# A nanobody against the β-sheet of Cas2

A phenylalanine lay amid the hydrophobic side chains of a β-sheet on the target, the bacterial CRISPR-associated endoribonuclease Cas2. The starting nanobody covered it with residues from two of its loops, CDR1 and CDR3. Every complex described here was modelled, and every binding outcome was predicted from those models rather than measured.

Target sequence: MYCILVYDISDKRVAKVLKHCRQFLNWIQNSVFEGELTEAKIEEMLIGIKKIIKKEEDSVILFSMQSNKYLKKEILGVEKSQLISNYI

Starting nanobody: QVQLQESGGGLVQAGGSLRLSCAASGRTFSTVMMGWFRQAPGTEREFVAAIIVKVRLTYYADSVKGRFTISIDKAKNTVYLQMNSLKPEDTAVYYCAATVWGGGTGTFDYWGQGTQVTVSS

Predicted starting complex, target first:
Amino acid sequence: MYCILVYDISDKRVAKVLKHCRQFLNWIQNSVFEGELTEAKIEEMLIGIKKIIKKEEDSVILFSMQSNKYLKKEILGVEKSQLISNYI
Amino acid sequence: QVQLQESGGGLVQAGGSLRLSCAASGRTFSTVMMGWFRQAPGTEREFVAAIIVKVRLTYYADSVKGRFTISIDKAKNTVYLQMNSLKPEDTAVYYCAATVWGGGTGTFDYWGQGTQVTVSS
Repeated sequence: MYCILVYDISDKRVAKVLKHCRQFLNWIQNSVFEGELTEAKIEEMLIGIKKIIKKEEDSVILFSMQSNKYLKKEILGVEKSQLISNYI
Repeated sequence: QVQLQESGGGLVQAGGSLRLSCAASGRTFSTVMMGWFRQAPGTEREFVAAIIVKVRLTYYADSVKGRFTISIDKAKNTVYLQMNSLKPEDTAVYYCAATVWGGGTGTFDYWGQGTQVTVSS
């Protein structure tokens, strides 16, 4: 799956998140990572992000394309949202 | 609270071009991604193109790569879809959609009403 990770993370924690995410995805620009991951690697990456971020302050959105017709969205952090899959 | 309004749909011959616009209004400063989706009668809605607003990174469905271009005018809060080399299978209602920080539980947080694109042989 091709993944796009967009984040808004406190300066206190952003360095740790970047170090973790670089193991999985390519850092493209400030606030954006992208690359190909398996579903297992996505889960591993998200578990690690959850351990670093503070849900009340930090936000992460993961977009995934499982096929050329579908875009999947997953949300971590600030709070009015929950993890969901978006197939259109 | 973002409102999306599509425009620019219409009838065009195969091989032709059309440009769709999506004007965003309301609290647009929180917008993370905007995109285009389409749905033909009797089919599921499908992804067409998306742009990450902050950095203008673009993504396309394989069926439109090389023919369609998404872009944004941040001063006007407007996203465009330039559609070239149109084919009859591109016939659909095209929807604009947006994801925002702190958004709700839906697939995407906001959707437009749609604009019809019809490509004749």

Numbering is sequential along each chain and follows no antibody scheme. All mutations were in the binder, and each design was built on and compared with the running best.

## The CDR2 side of the sheet

In our computational screen, V32→Y + Y59→N + G106→S was predicted to weaken binding greatly. Binder Y59 had rested against target Y2, I4 and M65 and hydrogen-bonded to target E34, while binder V32 had touched target V6. Asparagine probably could not cover the same surface, but the variant found no reliable placement, leaving the cause uncertain.

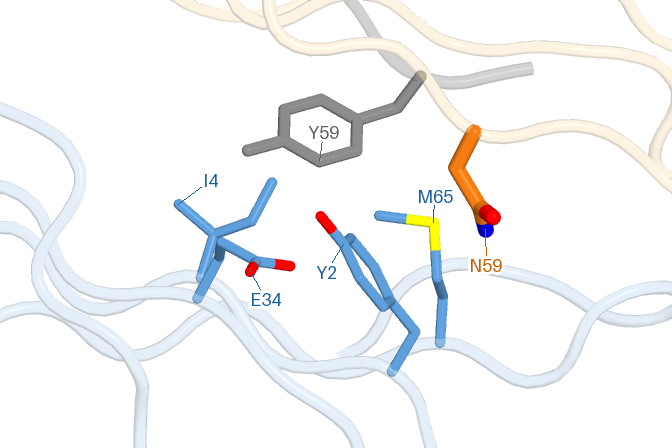
Y59→N beside target Y2, I4, E34 and M65, with the old side chain gray, the new one orange and target residues blue. These views use one predicted model apiece and draw its polar contacts as dashes; the text follows the consensus of the predictions, so the two can differ.

All told, the L57→F + Y59→R variant was predicted to bind about as well as the start, which remained the running best. Arginine retained contact with target Y2 but lost the bond to E34. Phenylalanine kept target I28, left V32 and reached I4 and E34, perhaps compensating for the missing tyrosine.

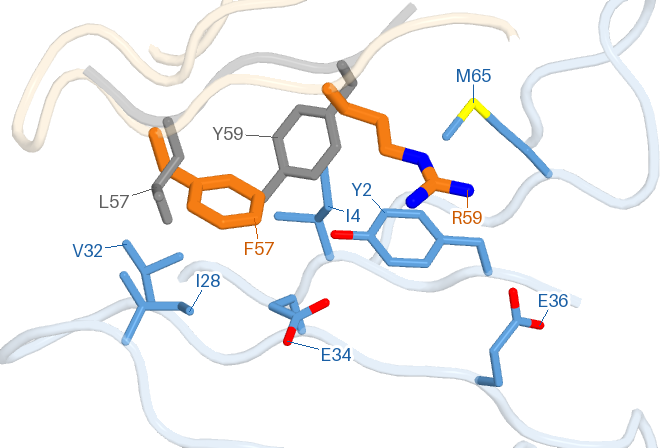
L57→F + Y59→R near target Y2, I4, I28, V32 and E34.

Edited by M33→V + V55→T, the binder was expected to hold the target more strongly, and it became the running best. Valine kept target F63 but gave up I4, while threonine still lay against target Q29. Elsewhere, binder F108 met target F63, binder Y59 settled against target E34, and binder G106 formed a backbone hydrogen bond with target K73. The benefit may therefore have been indirect.

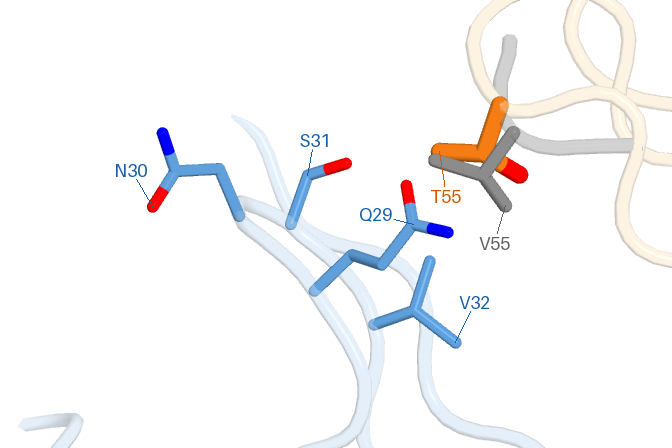
V55→T beside target Q29, N30, S31 and V32.

## CDR3 along the target backbone

In silico, G104→D + G106→Y lowered predicted affinity sharply. Both glycines had hydrogen-bonded through their backbones to target K73. Their replacements instead leaned on target K80 and N86, respectively, and binder G102 lost its backbone bond to target K80. The larger residues may have disturbed the loop shape that aligned these bonds.

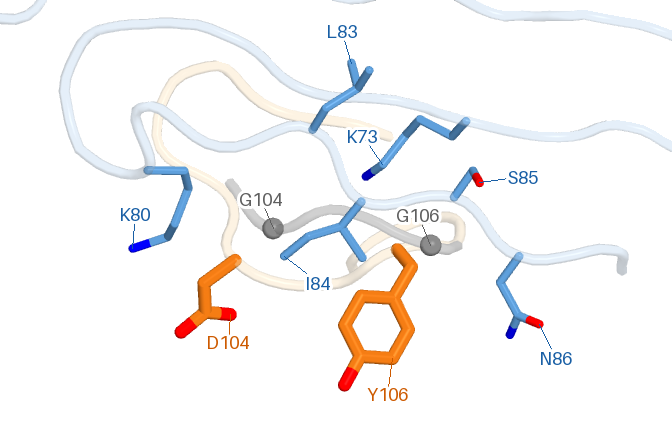
G104→D + G106→Y near target K73, K80 and N86.

Once T99→A + G104→S was made, the modelled interaction strengthened, and both mutations were carried forward. Alanine stayed against target F63 while releasing K73. Serine, unlike the earlier aspartate, preserved the backbone bond to target K73. Binder T105 also gained a hydrogen bond to the backbone of target I75, and binder F37 reached target L71. Small side chains plausibly helped the loop settle, though neither mutation was tested alone.

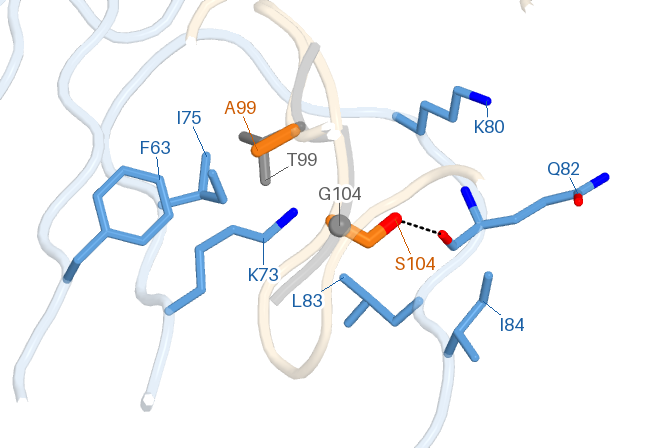
T99→A + G104→S near target F63, K73 and I75.

## Around target F63 and L71

The verdict on T31→I + V33→M was that predicted binding stayed about the same, so neither was kept. Binder position 31 made no lasting contact in either form, and methionine touched target F63 as valine had. Framework contacts with target K69 and Y70 disappeared at no evident net cost.

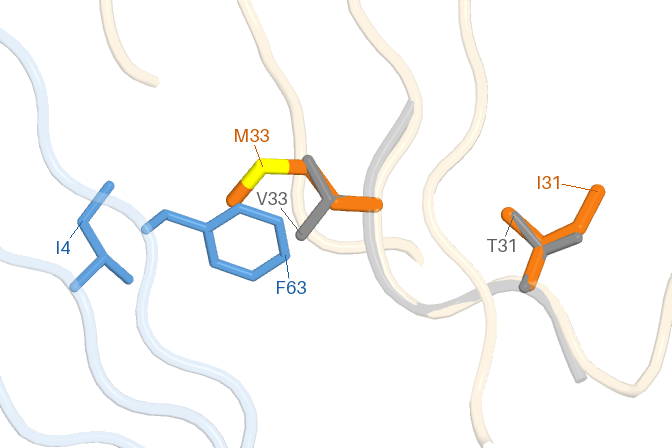
T31→I + V33→M near target I4 and F63, with the old binder laid onto the new pose.

In our screen, F108→Q + Y110→L was predicted to weaken binding severely. Binder F108 had lain against target F63 and L71, and binder Y110 had hydrogen-bonded to target K80. Glutamine would bring a polar amide to a nonpolar patch, and leucine has no hydroxyl to offer. Either could have mattered, but no dependable complex emerged to distinguish them.

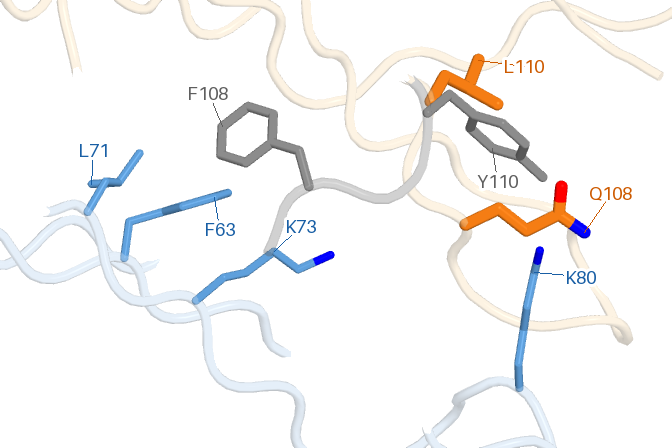
F108→Q + Y110→L laid onto the earlier design's pose, near target F63, L71 and K80.

All told, the F108→Y + Y110→E variant was predicted to bind far more weakly, and its placement was likewise uncertain. Keeping an aromatic ring at binder position 108 was thus insufficient. This design and the previous one both added polarity there and removed binder Y110, so the two explanations remained entangled.

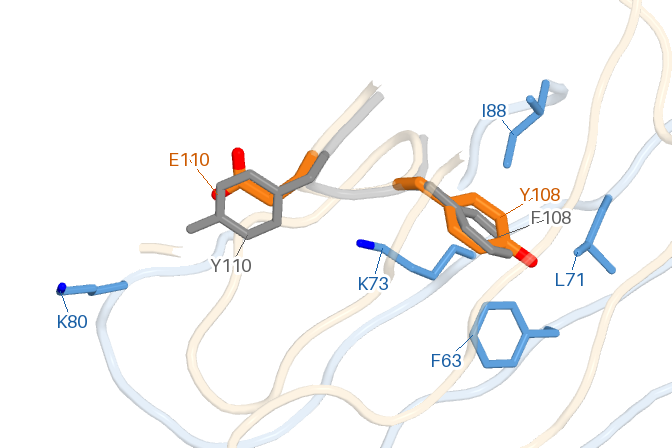
F108→Y + Y110→E near target F63, L71, K73 and K80.

With V33→M + T105→S + F108→M, the binder was expected to grip more strongly, and it became the running best. Binder M33 stayed on target F63, and serine preserved threonine's hydrogen bond to the backbone of target I75. Binder M108 remained nonpolar but only grazed target F63, L71 and K73, suggesting that close aromatic packing was dispensable. Binder A99 gained contact with target K73, while binder I52 left target V32. These contacts did not clearly explain the gain.

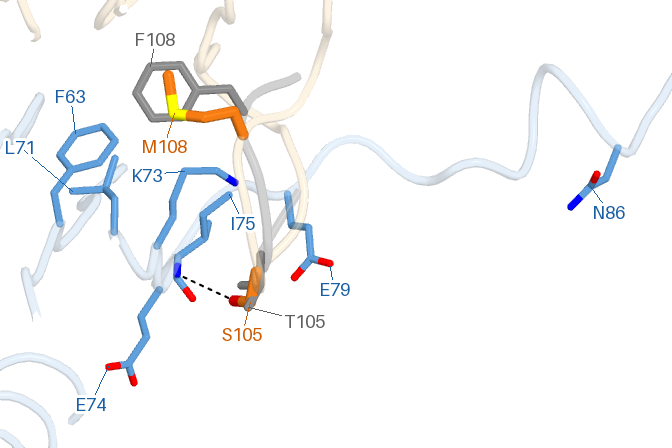
T105→S + F108→M near target F63, L71, K73 and I75.

## The CDR3 tip, from target K73 to K80

In silico, G102→L + S105→T + G106→A caused a large drop in predicted affinity. Leucine touched target V78 in place of glycine's backbone bond to target K80, the other mutated positions lost their bonds to target I75 and K73, and the binder shifted. Since threonine had served at position 105 before, the lost glycines were the likelier cause. Glycine permits backbone angles that other residues resist.

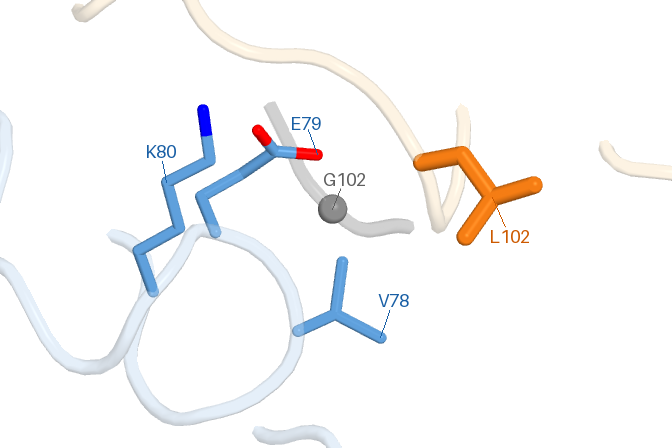
G102→L beside target V78, E79 and K80.

Once G103→M + S105→F + G106→P was made, the computed interaction was badly undermined. Proline retained a backbone bond to target K73 and methionine added one, but binder S104 and T107 lost theirs. Phenylalanine, lacking a hydroxyl, gave up the bond to target I75. Added bulk and rigidity probably distorted the loop.

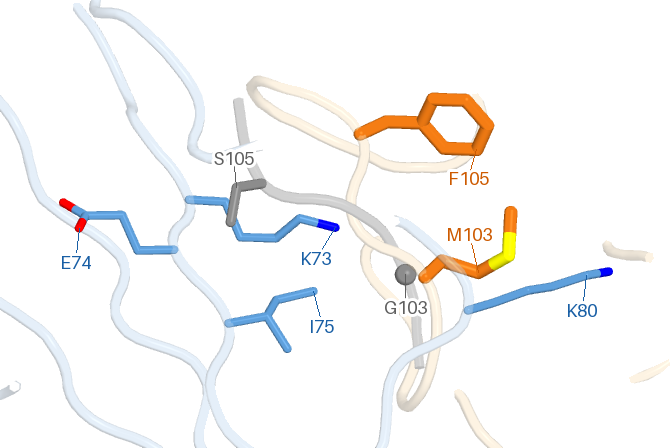
G103→M + S105→F near target K73, E74, I75 and K80.

## The CDR3 base and the CDR2 rim

For K54→H + V100→W, the prediction was weaker binding. Histidine lost lysine's faint contact with target S31, and tryptophan only brushed target I61, as valine had. Binder V32 gained contact with target F63. Such small changes offered no clear reason for the decline.

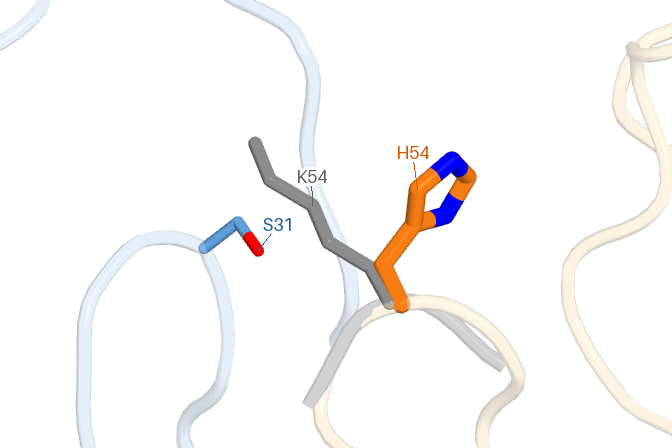
K54→H beside target S31.

In our screen, T55→L + A99→L + G103→V was predicted to weaken binding greatly. Binder T55 had touched target Q29, and binder A99 had fitted against target F63 and K73. Every replacement was larger, which made crowding plausible, but the model gave no trustworthy arrangement in which to check it.

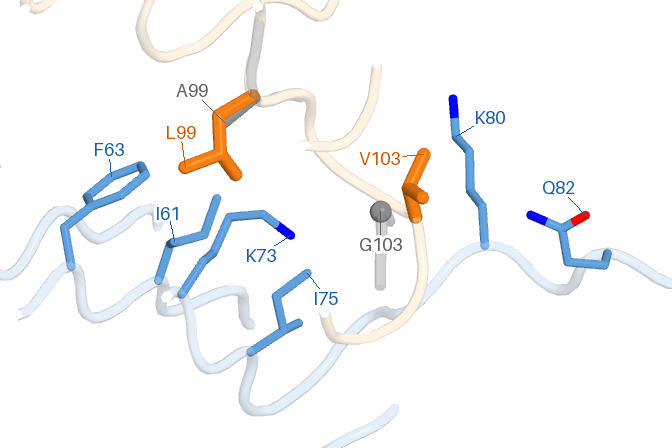
A99→L + G103→V laid onto the earlier design's pose, near target F63, K73, I75 and K80.

All told, the A99→Q + S105→K variant was expected to bind much more weakly. Glutamine kept alanine's contacts and added a hydrogen bond to target K73. However, lysine lost serine's bond to target I75, and binder G106 lost its backbone pairing with target K73. The new bond apparently could not make up for those along the loop.

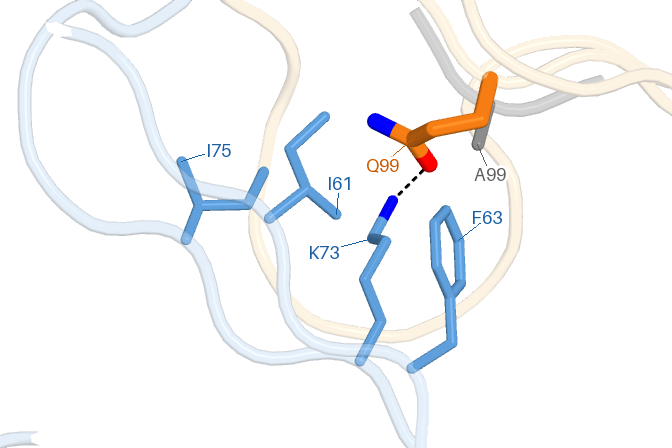
A99→Q among target I61, F63, K73 and I75.

## The flanks at target K73 and Q29

Edited by S105→G + G106→D, the binder was predicted to hold less strongly. Both new residues made backbone bonds to target K73, and binder T107 gained a bond to target L71. Yet the hydroxyl bond to target I75 vanished, as did the bonds from binder G102 to target K80 and from binder S104 to target K73. The loop seemed to have adopted a less favorable network.

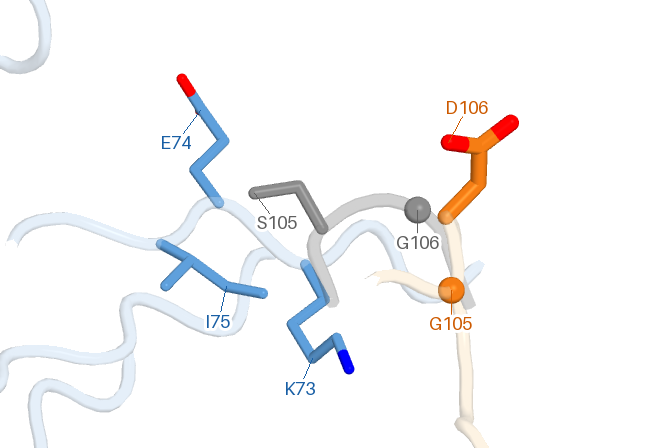
S105→G + G106→D beside target K73, E74 and I75.

In silico, T55→V + R56→G left predicted affinity about the same and was not kept. Valine met target Q29 as the similarly shaped threonine had, and binder position 56 had no stable partner in either form. Threonine's hydroxyl therefore appeared to matter little here.

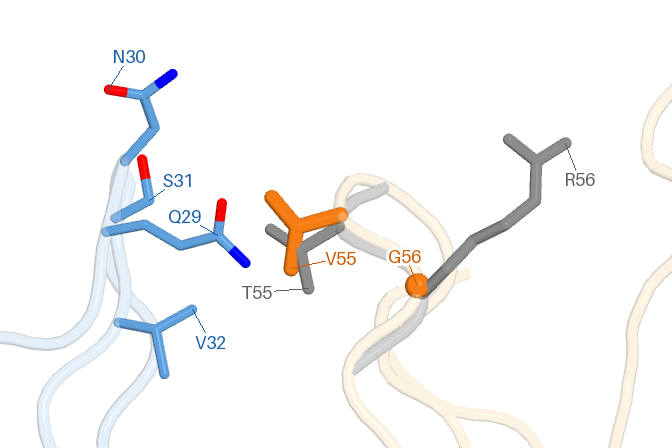
T55→V + R56→G near target Q29, N30, S31 and V32.

## The whole interface

The best design overall carried V55→T + T99→A + G104→S + T105→S + F108→M, with position 33 restored to methionine. It was predicted to bind far better than the start, although confidence in its modelled interface was only moderate.

Final nanobody: QVQLQESGGGLVQAGGSLRLSCAASGRTFSTVMMGWFRQAPGTEREFVAAIIVKTRLTYYADSVKGRFTISIDKAKNTVYLQMNSLKPEDTAVYYCAAAVWGGSSGTMDYWGQGTQVTVSS

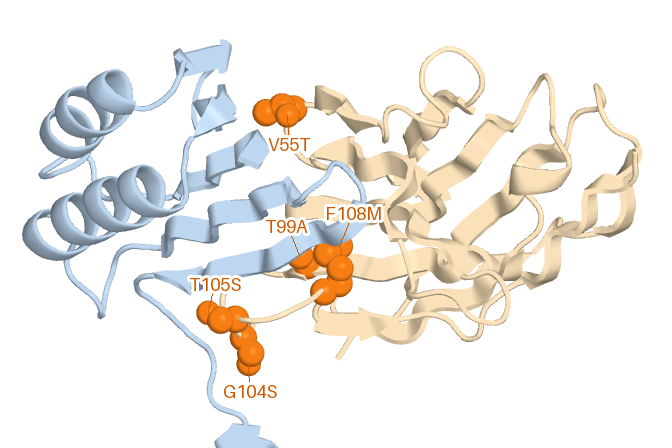
The final complex, with the target pale blue, the binder pale orange and side chains that differ from the start as orange spheres.

The predictions favored hydrophobic cover for the Cas2 sheet. Binder W101, never mutated, lay across target V6, Y7, D8, S59 and I61. Binder Y59 offered a ring to target Y2 and I4 and a hydrogen bond to target E34. Target F63 accepted methionine or valine at binder position 33 and a small residue at 99, while nonpolar methionine or phenylalanine suited binder position 108. Threonine or valine served at binder position 55.

Beside that patch, the predictions favored a compact CDR3 that hydrogen-bonded to target K73, I75 and K80. This meant glycines at binder positions 102, 103 and 106, serine or glycine at 104, and a small hydroxyl side chain at 105, with binder D109 forming a salt bridge to target K73. They disfavored replacing the retained glycines, adding bulk at 99 or 105, and making 108 polar while removing Y110. Because mutations always came in groups, each single-position preference remained an inference.